Researcher: The target is a bacterial cupin: MAKSKVMIDNSRTRVTEWIFEPGEETGQHIHEYDYVVVPMEDGVLKIIDEDGSTTFSELKKGISYFKKKGVNHNVINNNKFPYSFIEIELK

The starting nanobody, numbered sequentially along its chain, is: QLQLVESGGGLVQPGGSLRLSCEASGFTEDFPARYWYRQAPGKQRELVAFIDRELKTDYADSVKGRFTISRDNAKNTVYLQMNSLRPEDTAIYYCAKDHIYGQEQVLYWGKGTPVTVSS

Folding the sequences together gives this model.
Amino acid sequence: MAKSKVMIDNSRTRVTEWIFEPGEETGQHIHEYDYVVVPMEDGVLKIIDEDGSTTFSELKKGISYFKKKGVNHNVINNNKFPYSFIEIELK
Amino acid sequence: QLQLVESGGGLVQPGGSLRLSCEASGFTEDFPARYWYRQAPGKQRELVAFIDRELKTDYADSVKGRFTISRDNAKNTVYLQMNSLRPEDTAIYYCAKDHIYGQEQVLYWGKGTPVTVSS
């Protein structure tokens, strides 16, 4: 299982670092808040959606992106190296 | 205008070969990874192969040893060489790449090229 480190958690935001060894995963989960993903390095994630379908996403250091709440997925490190990103939830 | 244009699909006998091409144009972001997906009738779309910015490749288990992804950066084109084709490889094959739409990161999909493997 991927490791999570909560860096900030207050009434407005929760900031979490996700750290994955190769092949580690978050497990299936539903995002209760809108959130921003901040890649800490270039890499590729494997995403398993609610219906079991698989997609891949290339993340690039320096390119952050936004997602609306309600996303239901499992996120897997598809690289052969440890990978990390920051997740900023907006309460 | 953004485009991913697949070509090279068709009808082929089992054991035959096809080479698919996908030319990208109009993209300004630096997302060099390219993906081939396929969707058979009544099935979910599945990853077939990808190639990253460092030319590292990966394949679905069902196609390992038979399919090869490669790219020509000068032509902004990715290829899928499909050898030893089987009837279960019958599908519409889609090229895809990462794209920022608004503030979200999504996959941009080509229109697809059909492949039929049948005697």
């Amino acid at each position: 299982m991927a490791k999570s480190k909560v860096m900030i958690d207050n009434s407005r935001t929760r900031v979490t670092e996700w750290i994955f060894e190769p092949g580690e995963e978050t497990g299936q989960h539903i995002h209760e808040y809108d959130y921003v993903v901040v890649p800490m390095e270039d890499g590729v994630l494997k995403i398993i959606d609610e219906d079991g379908s698989t997609t891949f996403s290339e993340l690039k250091k320096g390119i952050s992106y936004f997602k609306k709440k309600g996303v239901n997925h499992n996120v897997i490190n598809n690289n052969k190296f440890p990978y990390s990103f920051i997740e900023i939830e907006l309460k | 205008q953004l485009q991913l244009v697949e070509s090279g699909g068709g009808l082929v006998q089992p054991g035959g070969s096809l080479r698919l091409s996908c030319e990208a144009s109009g993209f300004t972001e630096d997302f060099p990874a390219r993906y081939w997906y396929r969707q058979a009738p009544g099935k979910q779309r599945e990853l077939v192969a990808f190639i990253d910015r460092e030319l590292k490749t990966d394949y679905a288990d069902s196609v390992k040893g038979r399919f090869t992804i490669s790219r020509d950066n000068a032509k902004n084109t990715v290829y899928l060489q499909m050898n030893s084709l089987r009837p279960e490889d019958t599908a519409i094959y889609y090229c895809a790449k990462d794209h920022i739409y608004g503030q979200e990161q999504v996959l941009y999909w080509g229109k697809g090229t059909p492949v039929t493997v049948s005697s």

Modeller: All structures and binding effects here are computed predictions, not experimental measurements.

Researcher: What does E104G/L107Y do in the binder's CDR3?

Modeller: It is predicted to be strongly deleterious. In the starting design, Glu104 only grazes target Tyr65, Phe66 and Lys68, while Leu107 rests against target Thr55. The variant has no reliable pose, so its contacts are unknown, and neither change can be blamed alone.

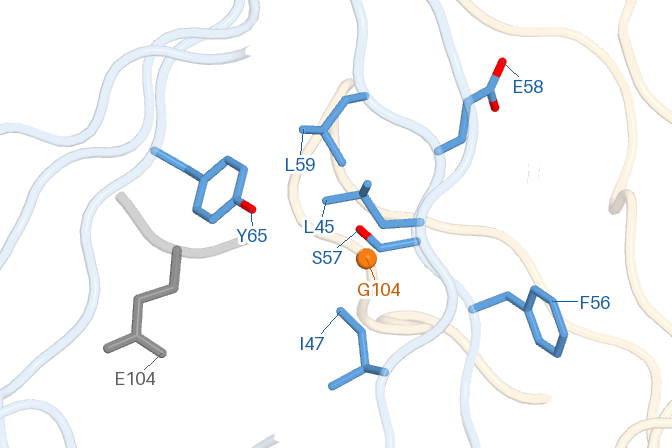
E104G overlaid on the earlier pose near target Phe56, Ser57, Glu58 and Tyr65, with the old side chain gray, the new residue orange and target residues blue. Dashes in these pictures mark polar contacts in a single prediction; the text goes by what most predictions agree on, which may be fewer bonds.

Researcher: What about R53S, in CDR2?

Modeller: It is predicted to boost binding and becomes the incumbent. Arg53 forms salt bridges with target Asp42 and Glu58, but also holds its positive charge near target Lys60. Ser53 instead hydrogen-bonds to target Glu58 and Lys60, and adds a backbone hydrogen bond to that glutamate. Relieving the repulsion with a small polar residue may outweigh the lost salt bridges, including one between binder Asp30 and target Lys60. Asp30 now lies against target Ile63.

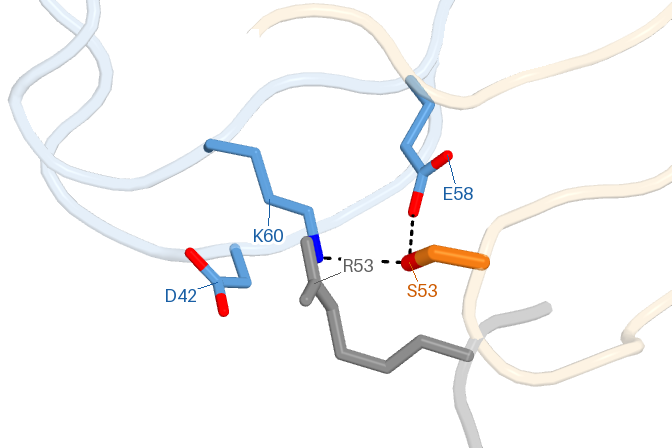
R53S with target Asp42, Glu58 and Lys60.

Researcher: With Ser53 carried forward, how does K56R fare?

Modeller: It comes out behind in the prediction. Lys56, in CDR2, just brushes target Asn78 and Asn79. Arginine keeps the charge and skims more of the target, including Val44, Glu58 and Phe81, but its broader tip finds no firm partner.

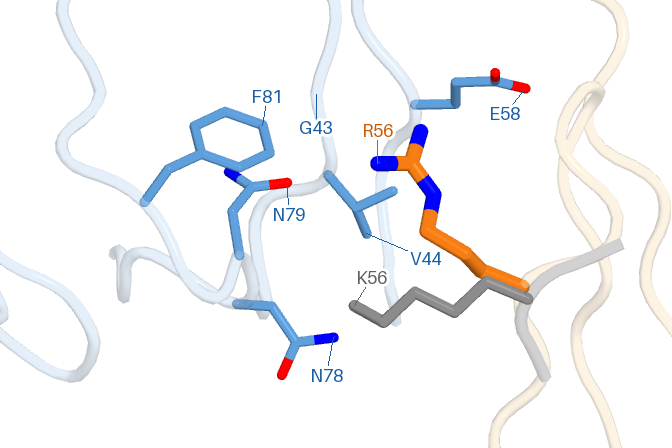
K56R with target Gly43, Val44, Glu58, Asn78, Asn79 and Phe81.

Researcher: And A33M, in CDR1?

Modeller: That is predicted to diminish binding sharply. Ala33 hydrogen-bonds through its backbone to target Glu58, whereas the methionine variant cannot be placed with confidence. Where the main chain approaches so closely, there may be too little room for a long side chain.

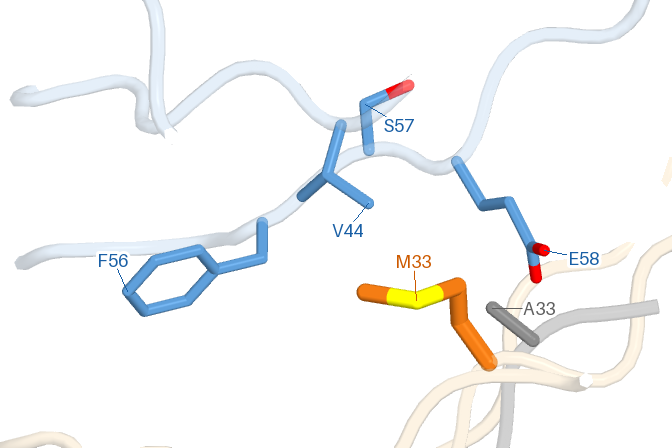
A33M with target Val44, Phe56, Ser57 and Glu58.

Researcher: What happens with K56S?

Modeller: The change is predicted to be deleterious. Serine loses the lysine's light contacts and the binder shifts. Its Tyr35 loses a hydrogen bond to the target's Phe56 backbone, and its Tyr37 loses one to target Thr55. New packing by binder Phe31 and Ala33 apparently does not compensate.

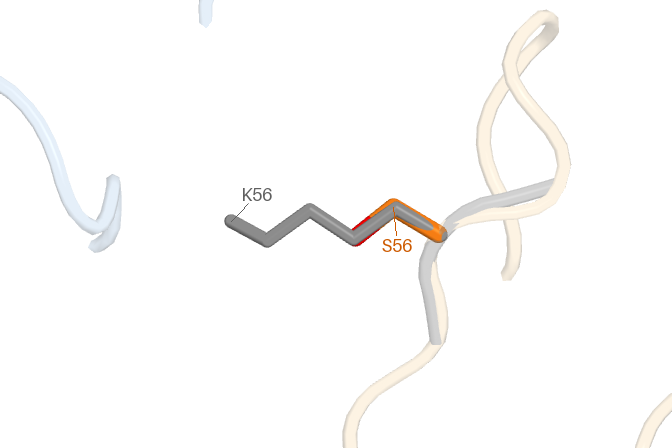
K56S, with the old binder overlaid on the new pose.

Researcher: How about P32N/D52S, spanning CDR1 and CDR2?

Modeller: The pair comes out behind the incumbent in the prediction. Pro32 sits against target Glu58 and Lys60, and Asp52 against target Val44 and Glu58; both replacements make only glancing contact. Serine removes a negative charge beside target Glu58, but binder Glu54 now approaches the like-charged target Asp42. Lost packing is a plausible cause, though the trial cannot separate the changes.

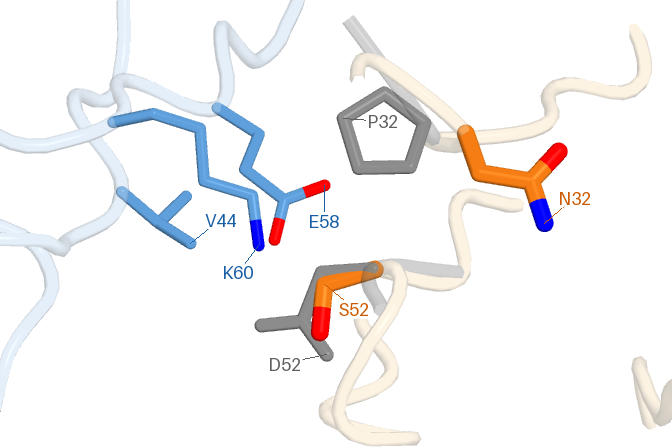
P32N/D52S with target Val44, Glu58 and Lys60.

Researcher: What does D30G do in CDR1?

Modeller: It is predicted to diminish binding. Glycine has no side chain to replace the aspartate's contact with target Ile63, and it may also loosen the loop. Binder Gln103 and Gln105 gain hydrogen bonds to target Phe66 and Ser57, respectively, without rescuing the design.

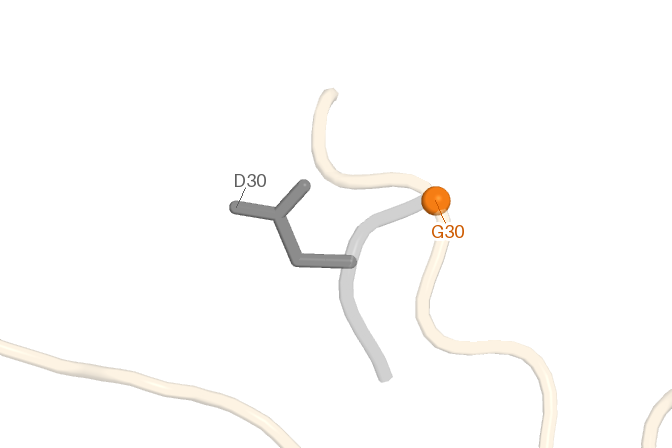
D30G, with the old binder overlaid on the new pose.

Researcher: And Q105S, in CDR3?

Modeller: It comes out far behind in the prediction. Like glutamine, serine lies against target Tyr65 and makes a backbone hydrogen bond to target Lys67, so the local contacts do not explain the drop. Farther away, CDR1 contacts rearrange and binder Tyr37 loses its hydrogen bond to target Thr55.

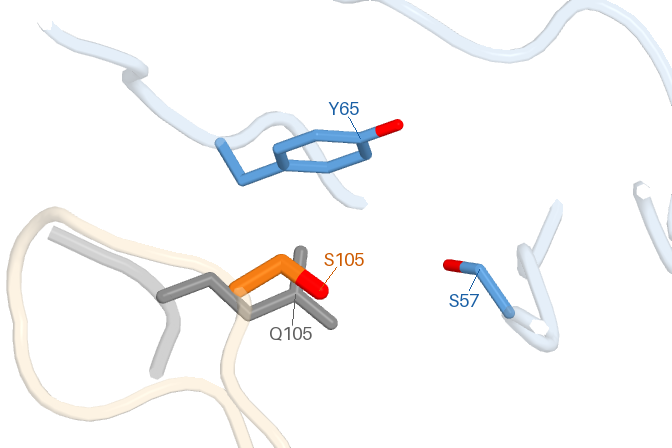
Q105S with target Ser57 and Tyr65.

Researcher: How does D30L/F50W fare?

Modeller: This trial is predicted to be strongly deleterious. Phe50, in CDR2, covers a hydrophobic patch formed by target Val44 and Phe56, and tryptophan retains only the valine contact. Leu30 leaves target Ile63 and scarcely reaches target Lys60. The pose moves, and binder Tyr35 and Tyr37 lose their hydrogen bonds. The larger ring may fit poorly, but either change could be responsible.

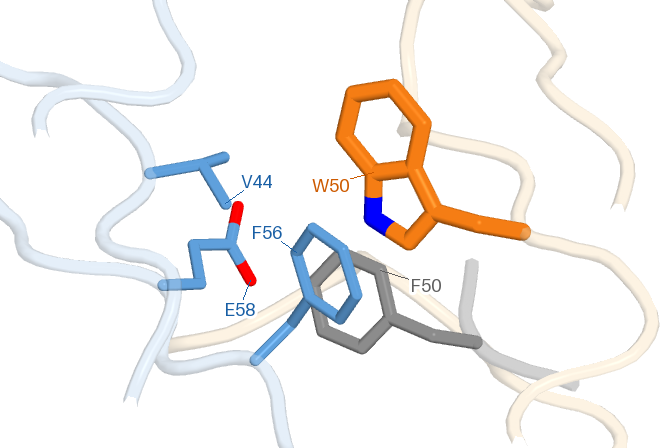
F50W with target Val44, Phe56 and Glu58.

Researcher: What about D30N?

Modeller: Asparagine comes out behind in the prediction. It is close to aspartate in size but uncharged, and the contact with target Ile63 becomes marginal. Similar shape alone seems insufficient here.

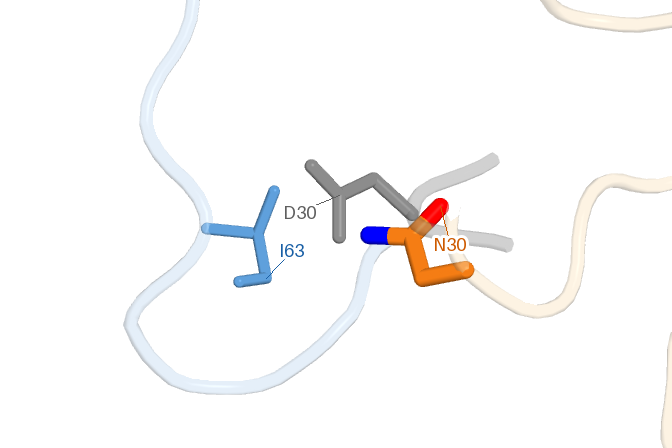
D30N with target Ile63.

Researcher: And D30E?

Modeller: It is predicted to diminish binding greatly. Glutamate keeps the charge and adds a methylene, yet only grazes target Lys60 and Ile63. Every replacement of Asp30 weakens the Ile63 contact, which suggests that aspartate's length and charge together help seat this loop.

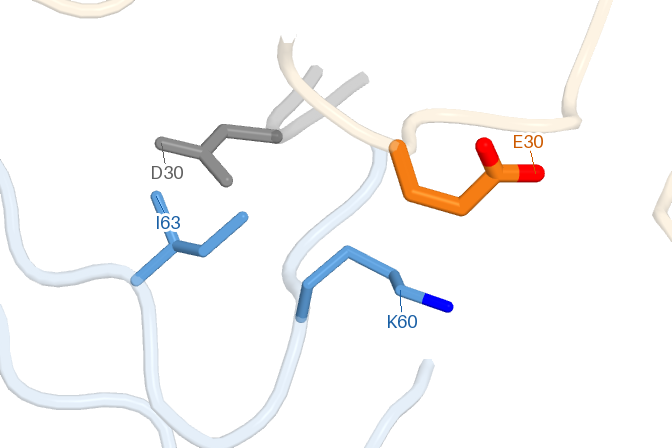
D30E with target Lys60 and Ile63.

Researcher: What does D58E do in the binder's CDR2?

Modeller: It is predicted to be beneficial, and joins R53S in the incumbent. Both aspartate and glutamate lean on target Phe56 and hydrogen-bond to target Asn78. Since the partners are the same, the contacts do not explain the gain, though the longer side chain might reach them more comfortably.

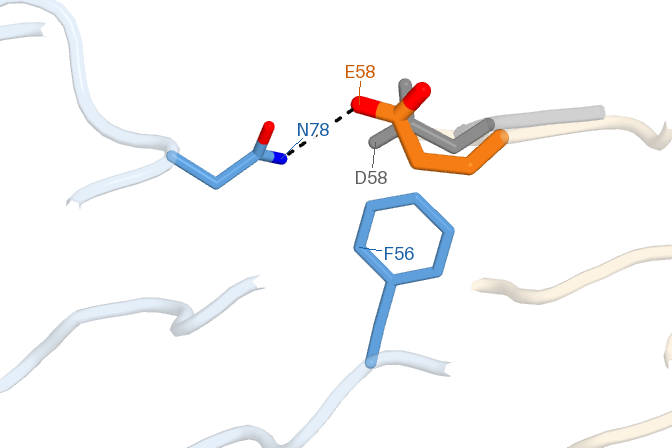
Binder D58E with target Phe56 and Asn78.

Researcher: On that background, what about Q103G/Q105L in CDR3?

Modeller: The pair comes out ahead in the prediction, and both changes are carried forward. Gln103 hardly touches target Phe66, whereas Gly103 forms a backbone-to-backbone hydrogen bond with it. Leu105 keeps the glutamine's packing against target Tyr65 and its backbone bonds to target Phe66 and Lys67, giving up a side-chain bond to that lysine. Binder Ser53 also loses its bond to target Lys60.

Glycine's flexibility may ease the backbone pairing, and leucine may suit the aromatic ring while supplying bulk that serine lacks. Neither change can be credited alone.

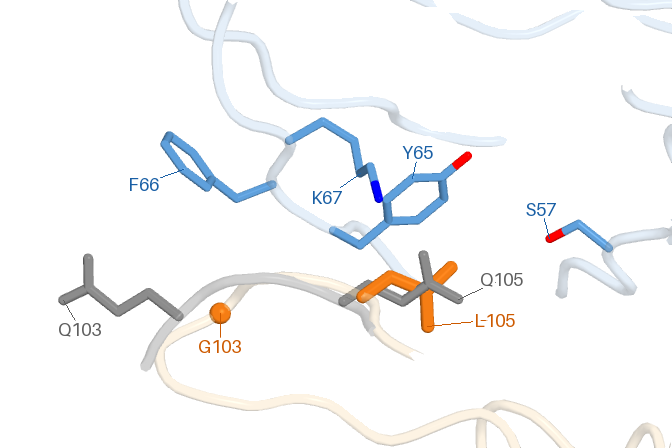
Q103G/Q105L with target Ser57, Tyr65, Phe66 and Lys67.

Researcher: How does D52A fare?

Modeller: It is predicted to be strongly deleterious. Alanine removes the like charge near target Glu58 and still touches that residue, but no longer reaches target Val44. CDR1 also loses contacts with target Ile63, Tyr65 and Lys60. Together with the earlier serine variant, this suggests that the packing of Asp52 is worth more than its repulsion costs.

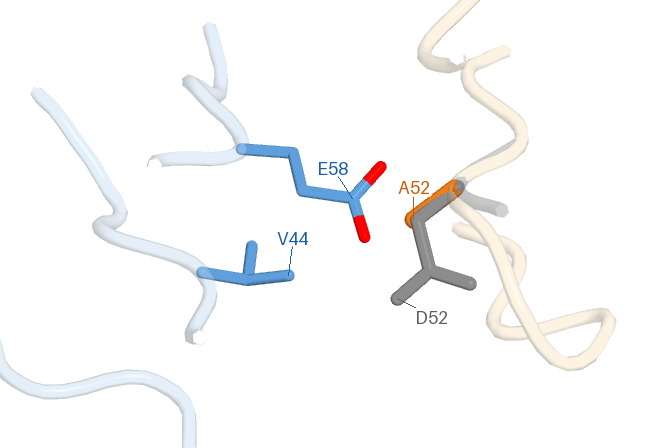
D52A with target Val44 and Glu58.

Researcher: What happens with K56H/E58G?

Modeller: The prediction puts it far behind the incumbent. His56 makes no lasting contact where lysine brushes target Asn79. Gly58 loses the hydrogen bond to target Asn78 and most of the contact with target Phe56. That is the more visible loss, but the other Lys56 replacements also fare worse, so both changes may contribute.

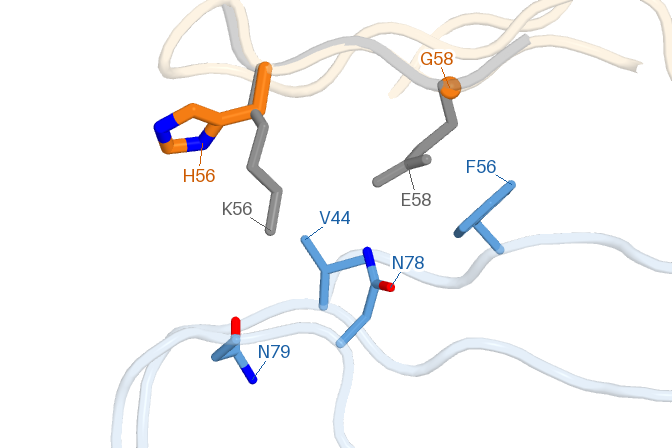
Binder K56H/E58G with target Val44, Phe56, Asn78 and Asn79.

Researcher: And P32N/E58H?

Modeller: It is predicted to diminish binding substantially. Asn32 trades proline's packing against target Glu58 and Lys60 for a backbone hydrogen bond to that glutamate. Binder His58 only skims target Phe56 and Asn78, without the former hydrogen bond, and binder Phe31 moves off target Ile63 and Tyr65. Both loops lose contacts, so the blame cannot be divided.

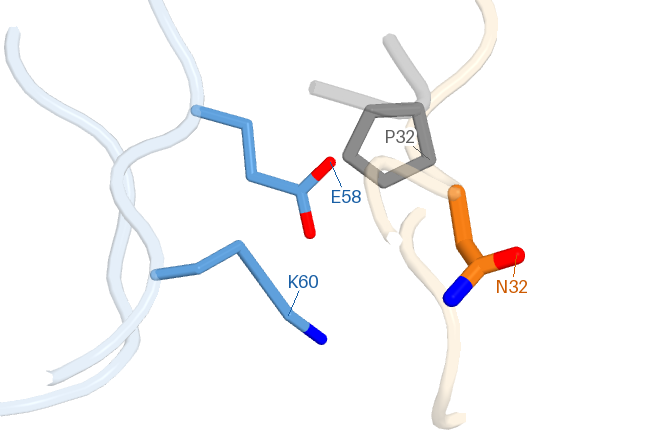
P32N with target Glu58 and Lys60.

Researcher: What does F31H do in CDR1?

Modeller: It is predicted to be deleterious. Phe31 nestles against target Ile63 and Tyr65, while histidine holds no stable contact, probably because its smaller, more polar ring suits that hydrophobic surface less well. Binder Ala33 and Leu105 also lose their backbone bonds to target Glu58 and Phe66, respectively.

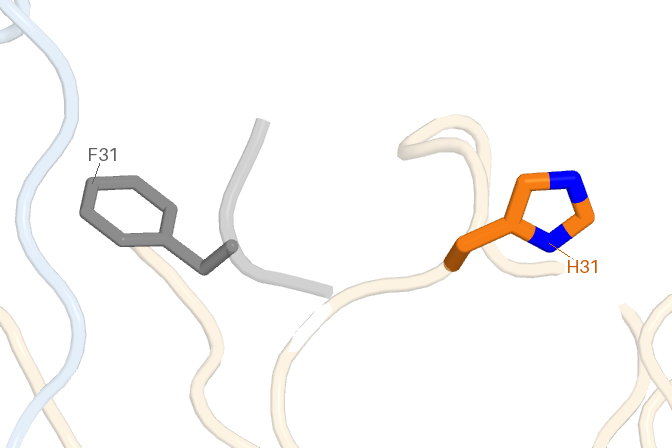
F31H, with the old binder overlaid on the new pose.

Researcher: Which design is best overall?

Modeller: The one carrying R53S/D58E/Q103G/Q105L comes out far ahead of the start in the prediction, with a confidently modelled interface. Its sequence is: QLQLVESGGGLVQPGGSLRLSCEASGFTEDFPARYWYRQAPGKQRELVAFIDSELKTEYADSVKGRFTISRDNAKNTVYLQMNSLRPEDTAIYYCAKDHIYGGELVLYWGKGTPVTVSS

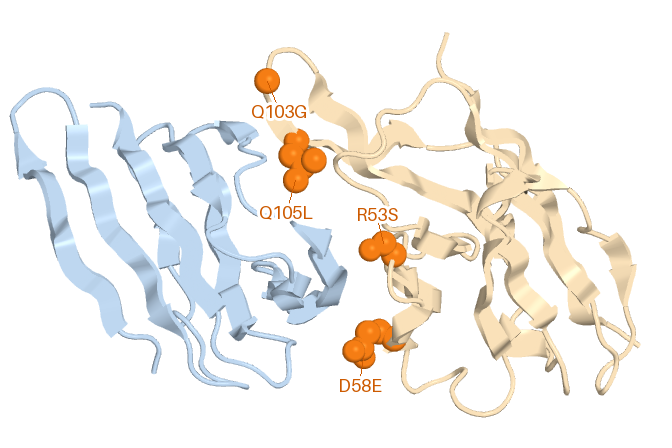
The whole final complex, with the target pale blue, the binder pale orange and side chains that differ from the start as orange spheres.

Researcher: What does this target want from a binder?

Modeller: The predictions favor hydrophobic side chains on two patches. Binder Phe50 and framework Leu47 cover the region of target Val44, Thr55 and Phe56, while binder Phe31 and Leu105 cover that of target Ile63 and Tyr65. Hydrogen bonds along the target's strands complete the fit: binder Tyr35 and Tyr37 reach target Phe56 and Thr55, and the backbones of binder Gly103 and Leu105, favored as a pair, meet target Phe66.

Around target Glu58, they favor compact binder residues: Pro32, Ala33, Asp52 and a neutral, polar Ser53. They also prefer glutamate at binder position 58, reaching target Phe56 and Asn78, along with the binder's original Asp30 and Lys56, although contacts say little about why that lysine matters.

They argue against arginine at binder position 53 beside target Lys60, methionine at 33, histidine at 31, and trimming to alanine at 52 or serine at 105. Even conservative changes depend on the site: lengthening aspartate to glutamate is predicted to boost binding at binder position 58 and to diminish it sharply at 30.